Scientist: This site on an alpha/beta hydrolase from Burkholderiales mixes leucines and a tyrosine with small hydroxyl groups, amides and charges. How does a binder cover the greasy parts while repaying the polar groups for the water they lose?

The target is: MALRTLSDYRVLVVPGLHDSGPEHWQTRWQRLYPAFERVRQDHWDRPDLPRWSARLDQVRAADARPTLLVAHSFGCLTSAHSLADHAHGVAGVLFVAPADPEKFHVVDALPHDHLPCPSIMIASDTDPWMSASSAALWAKRWGSSFINGGDLGHINSESRLGDWLFGQSQLQALVGLAL

The starting 68-residue minibinder is: MKAKITFPGRIDDPRLAIAFAVNQFLEENGLPTIKNTDDYVELASGKVYFDEETNTTVVEIEFKEKER

In silico complex, binder last:
Amino acid sequence: MALRTLSDYRVLVVPGLHDSGPEHWQTRWQRLYPAFERVRQDHWDRPDLPRWSARLDQVRAADARPTLLVAHSFGCLTSAHSLADHAHGVAGVLFVAPADPEKFHVVDALPHDHLPCPSIMIASDTDPWMSASSAALWAKRWGSSFINGGDLGHINSESRLGDWLFGQSQLQALVGLAL
Amino acid sequence: MKAKITFPGRIDDPRLAIAFAVNQFLEENGLPTIKNTDDYVELASGKVYFDEETNTTVVEIEFKEKER
């Protein structure tokens, strides 16, 4: 059985506000793994959860392969929202440095119970936008495996992660859990 | 120095598996970690196999001895 590997999945990169620049781990991973696809938003500076989620829904629907979501910041909220509305096809989610739902006034729009697929959440002690304890609470609600990455800031280009081997190893761990 | 590190599931690319193992060992021992996948090559060699009974990728690494 399903000793599927990463190459067996469609992988969708789900960035947060302002997209992910050339040194962001998401972008570096797309260079390392050219088959990864980025979910593109019309307005990267407008955190509109229903619109971002609808775009993710459209991209998900275009391909029937089992799909992993690899999300950062507001993209984490987008991914959780999309999964709550449409569970089919997503085999797992890697949530990295989720944005604070209270800041965006979207707490009530998000699921407050276990997601329909395995997930791993990586947070940072030094994230200026979302405390690790708040992230851990959301991980508990969603049934995500929670990892505190320590002093990683917002886990973005400024974190200077290079290829981020730890993150990649967690993506491989997610494959081991995935539907 | 030698170490044995395991990861859940099957990792297709043995060079990735070795890089992850080297990086994890360095982190666990408080040593400077590597940033890029190919950085392990100057530090260690590795042997990779899949254990079907445990559904794990097993990596045996040996760090290179240097005196520069």

Colleague: Every structure and outcome here is computed, with no binding measured. At the start, the binder's first helix lies against target L165, Q168, S169 and Q172. One binder loop meets target T5 and S7, and another meets target D163. Each trial is compared with the parent, the best design so far.

Scientist: Do the binder swaps D12H and N36D leave affinity intact?

Colleague: No, predicted affinity drops. In the parent's loops, D12 hydrogen-bonds to target T5 and S7, and N36 to target R28 and the D163 backbone. A new carboxylate might repel target D163, but the variant has no reliable pose, and either swap could be responsible.

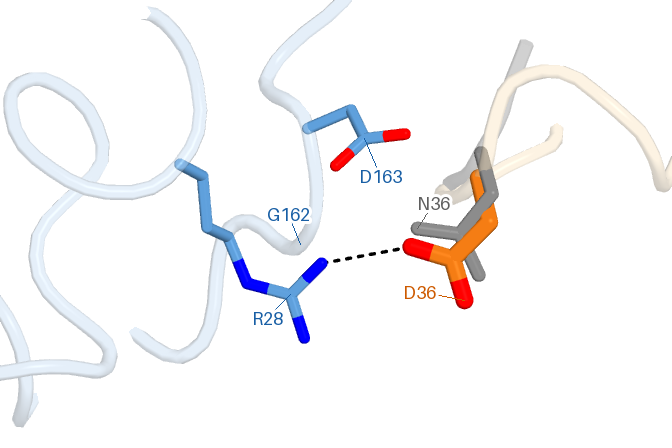
Binder N36D beside target R28, G162 and D163, with the old side chain gray, the new one orange and target residues blue. In every panel, a dashed line is a polar contact in that particular model; a bond that most other predictions lack is treated as absent in the text.

Scientist: If A19L with N36Q were built, would it beat the parent?

Colleague: Probably not; it is predicted to fall far short. Binder A19, in the first helix, only grazes target L165, while binder N36 rests against target D163. Both side chains grow, so crowding is plausible, though the new contacts are too uncertain to say.

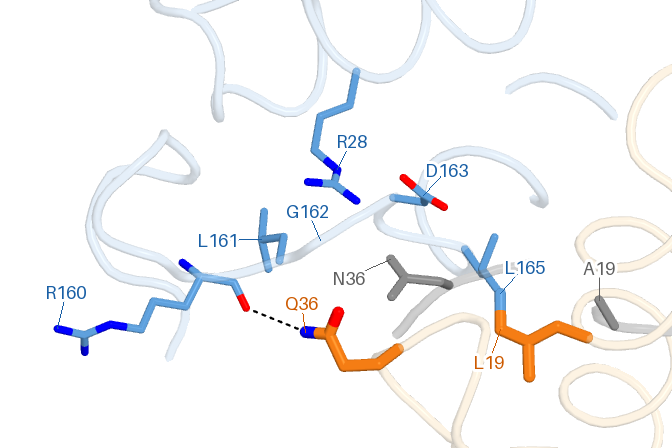
Binder A19L and N36Q near target R28, D163 and L165.

Scientist: Is I11V with N23D likely to harm binding?

Colleague: Yes, the prediction is weaker binding. The parent's loop residue I11 touches target Q172, and its helical N23 touches target L165. Trimming one contact or putting charge beside a leucine could each cost something, but the model cannot place this variant confidently.

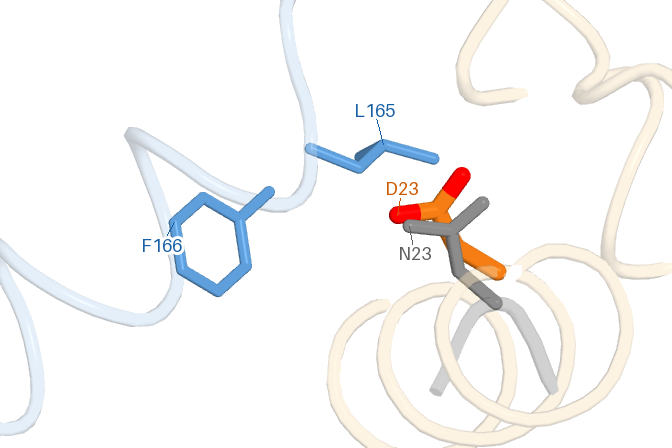
Binder N23D beside target L165 and F166.

Scientist: Does affinity survive F63L with E67L?

Colleague: Predicted affinity actually rises greatly, and this becomes the parent. Neither binder position, 63 in the third strand or 67 in a loop, steadily contacts the target before or after. Elsewhere, binder L16 gains contact with target Q168, while binder N23 and F50 lose their packing against target L165 and L3, respectively. These shifts don't clearly explain the gain. An effect on the binder's own fold is possible, and neither swap can be credited alone.

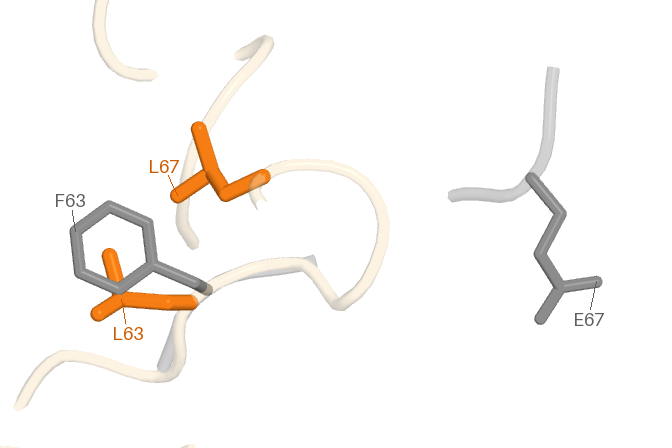
Binder F63L and E67L, with the old binder laid onto the new pose and no target residue close enough to draw.

Scientist: Would an L16Q variant bind better than this new parent?

Colleague: No, it is expected to be far weaker. Binder L16, in the first helix, lies against target Q168 and Q172. Glutamine trades that packing for a hydrogen bond to target Q168, and binder T37 loses one to target D163. I infer that nonpolar cover is worth more here than a bond that water could also supply.

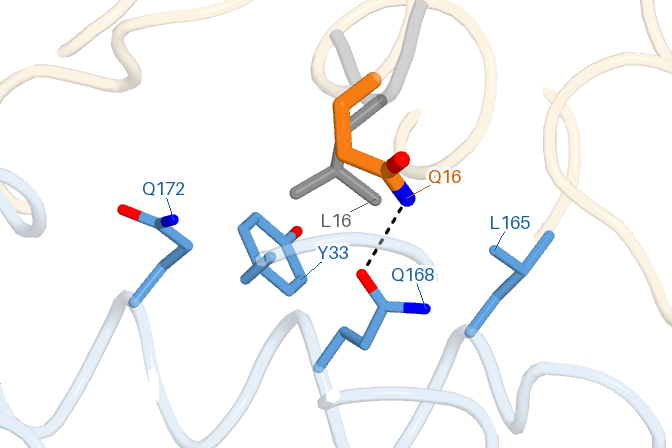
Binder L16Q among target Y33, L165, Q168 and Q172.

Scientist: Is N23I likely to be harmful?

Colleague: Yes, very harmful by prediction. Binder N23 now only brushes target L165, whereas isoleucine packs against target L165 and F166. That looks like a good hydrophobic match, so the contacts don't account for the loss.

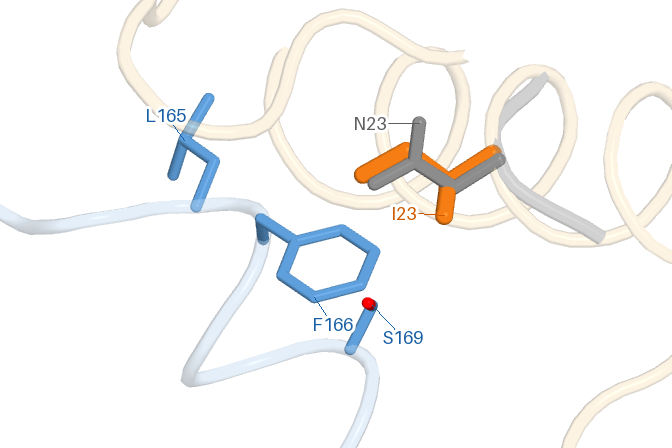
Binder N23I near target L165, F166 and S169, with the old binder laid onto the new pose.

Scientist: Does L16Q together with N55Y preserve affinity?

Colleague: No, computed affinity drops sharply. Binder N55, in the third strand, has no steady contact, while tyrosine reaches target A2 and L3 and hydrogen-bonds to the latter's backbone. But binder Q16 again exchanges packing for a bond to target Q168. The tyrosine's added contacts fail to rescue that swap.

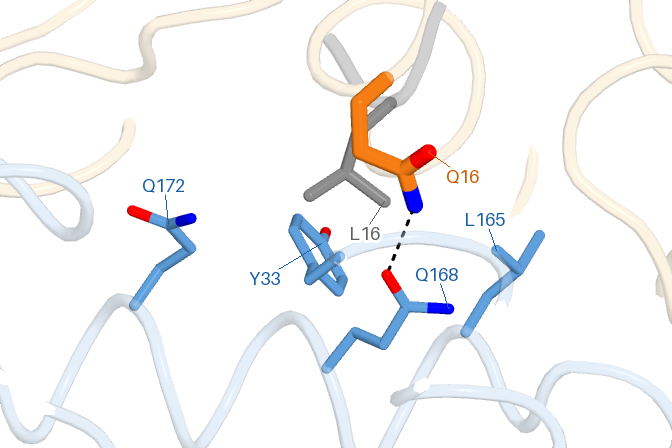
Binder L16Q with target Y33, L165, Q168 and Q172.

Scientist: Suppose D13N with N36G were built. Would it outdo the parent?

Colleague: Probably not; it is predicted to trail badly. The binder's loop residue D13 leans on target Y33, and its N36 bonds to the backbone of target D163. Glycine removes a side chain and may loosen its loop, while D13N removes a charge. With no dependable pose, the cause stays open.

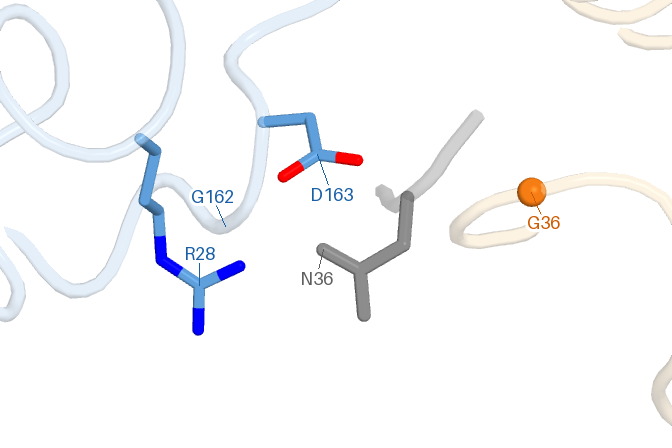
Binder N36G near target R28, G162 and D163, with the variant laid onto the parent's pose.

Scientist: Is D12Q alone likely to hurt?

Colleague: Yes, the predicted loss is large. Binder D12 hydrogen-bonds to target T5 and S7, and also to the S7 backbone. Glutamine keeps the side-chain bonds but loses the backbone one. This suggests that a short, charged carboxylate fits these hydroxyls and their backbone better than a longer, neutral amide.

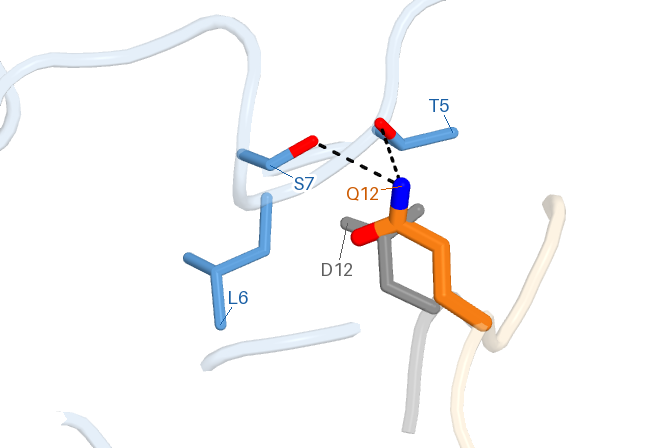
Binder D12Q beside target T5, L6 and S7.

Scientist: Do D12Y and N23I leave affinity intact?

Colleague: No, modelled affinity falls steeply, and no trustworthy pose emerges. Tyrosine removes the carboxylate that engages target T5 and S7, but the isoleucine near target L165 is already unfavorable alone, so the tyrosine's share is unknown.

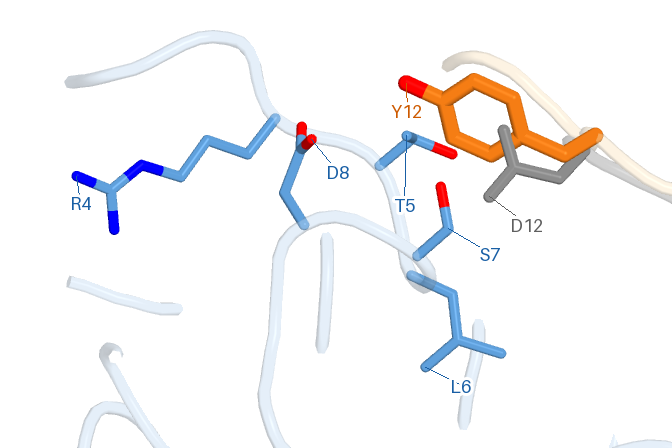
Binder D12Y near target T5, L6 and S7, with the variant laid onto the parent's pose.

Scientist: Would I11W beat the parent?

Colleague: Probably not; they are predicted to be about even, so the parent stays. Binder I11 just skims target Q172. Tryptophan packs against target S169 and Q172, but binder F20 loses contact with target Q168 and Q172. The gains and losses may cancel.

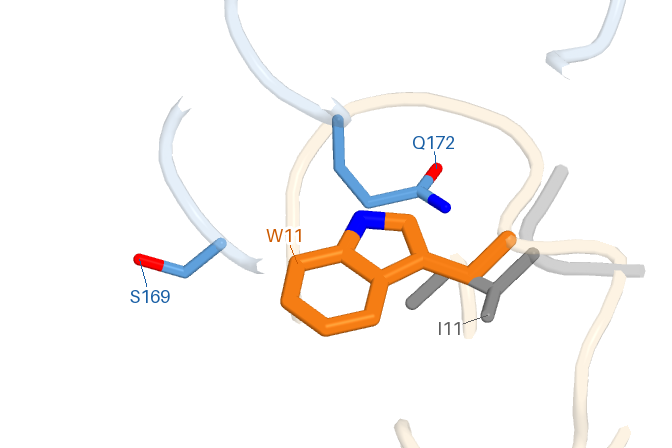
Binder I11W beside target S169 and Q172.

Scientist: Is N23P likely to damage binding?

Colleague: Yes, severely, according to the prediction. Binder N23 has little contact with target L165 to lose, but it sits in a helix, and proline lacks the backbone hydrogen that helices use for bonding. Distortion is a reasonable guess, though the variant's placement is uncertain.

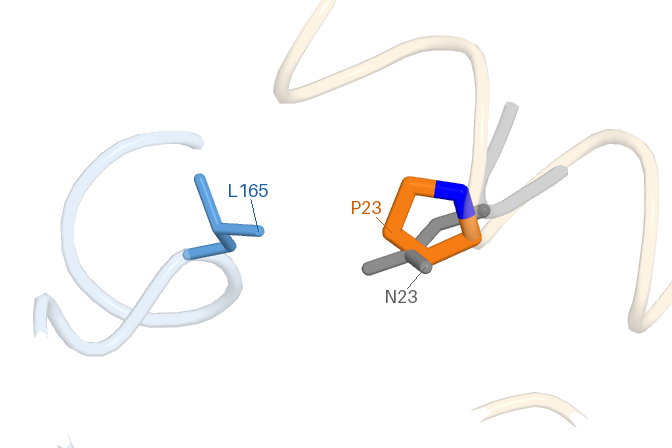
Binder N23P near target L165, with the variant laid onto the parent's pose.

Scientist: Does affinity hold with D12L and F20I?

Colleague: No, it is predicted to drop a long way. Binder L12 cannot make aspartate's hydrogen bonds and hardly reaches target S7. In the first helix, binder F20 spans target L165, Q168, S169 and Q172, of which isoleucine keeps only Q168 and S169. Either loss could matter.

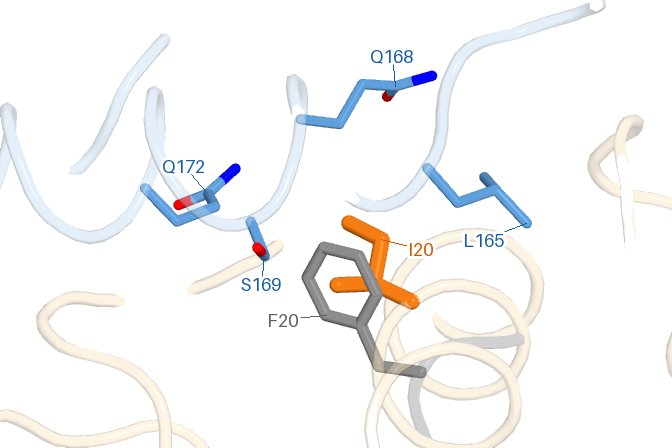
Binder F20I facing target L165, Q168, S169 and Q172.

Scientist: Assuming F20L were built, would it beat the parent?

Colleague: Most likely, yes. Predicted binding improves, and this becomes the parent. Leucine retains the packing against target L165 and S169 while giving up target Q168 and Q172. Perhaps it fits beside the target's leucine more comfortably than a rigid ring, though the contacts alone don't show why.

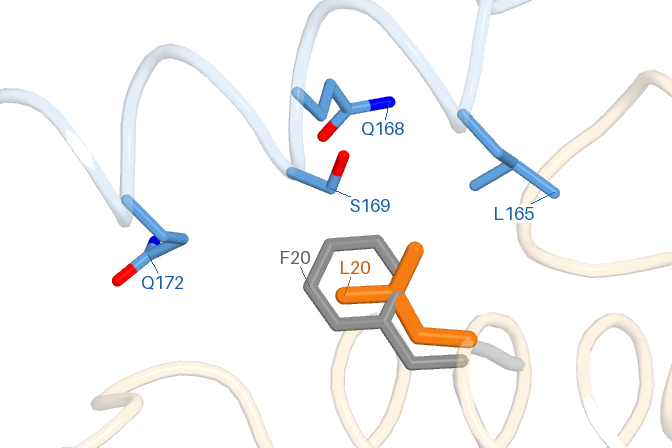
Binder F20L facing target L165, Q168, S169 and Q172.

Scientist: Is D13E with L20Y likely to be harmful?

Colleague: Yes, a large loss is expected. In this parent, D13 hydrogen-bonds to target Y33, and L20 sits against target L165 and S169. Glutamate may overreach, and tyrosine may be too bulky or polar, but there is no reliable pose to settle it.

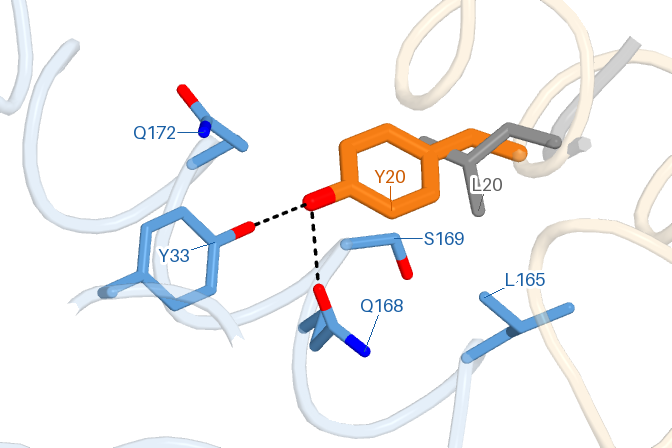
Binder L20Y among target Y33, L165, Q168, S169 and Q172.

Scientist: Do D12Y and L16N leave affinity intact?

Colleague: No, predicted affinity plunges. Binder Y12 touches target S7 without aspartate's hydrogen bonds. Binder N16 loses leucine's packing against target Q168 and Q172 and only grazes target Y33, which binder D13 no longer holds. Both swaps may contribute.

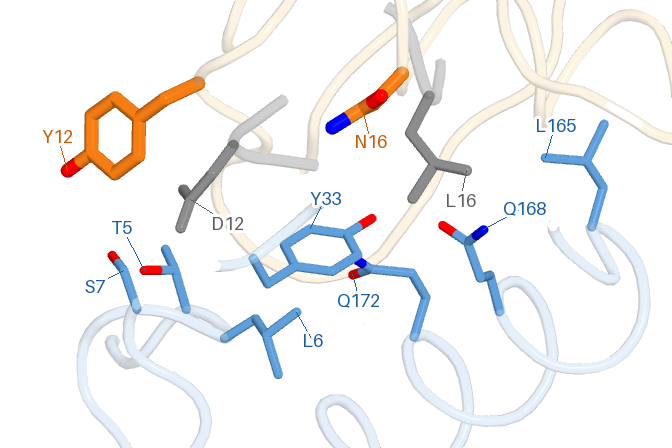
Binder D12Y and L16N near target T5, S7, Y33, Q168 and Q172.

Scientist: Which design comes out best overall?

Colleague: The one carrying F20L, F63L and E67L. It is predicted to bind far better than the start, with a confidently modelled interface.

Its sequence is: MKAKITFPGRIDDPRLAIALAVNQFLEENGLPTIKNTDDYVELASGKVYFDEETNTTVVEIELKEKLR

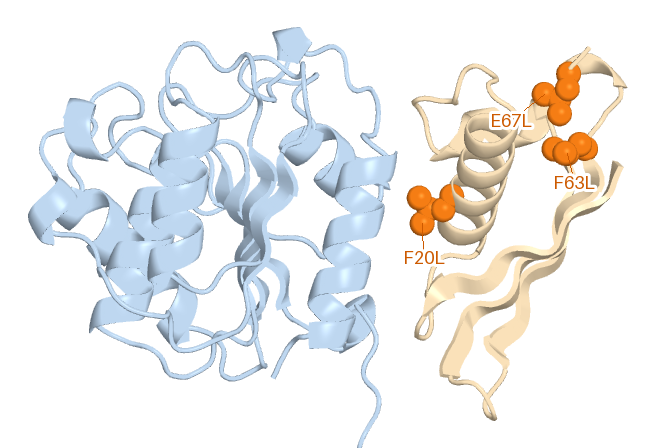
The whole final complex, with the target pale blue, the binder pale orange and the side chains from F20L, F63L and E67L as orange spheres.

Scientist: So what does this target want from a binder?

Colleague: The predictions favor a nonpolar helix face flanked by polar loops. On that helix, they prefer leucine at binder position 16, against target Q168 and Q172, and at 20, against target L165 and S169. In the loops, they favor binder D12 for target T5 and S7. Binder D13 against target Y33, and binder N36 against target R28 and D163, also seem worth keeping, although neither is changed alone. Binder K35 and T37 add hydrogen bonds to target D163 but are never varied. Away from the interface, binder L63 and L67 are favored as a pair.

Binder position 11 tolerates tryptophan without benefit. The predictions argue against amides at binder position 16, replacing the aspartate at 12, and isoleucine or proline at 23. They also warn against assuming that more contact means tighter binding.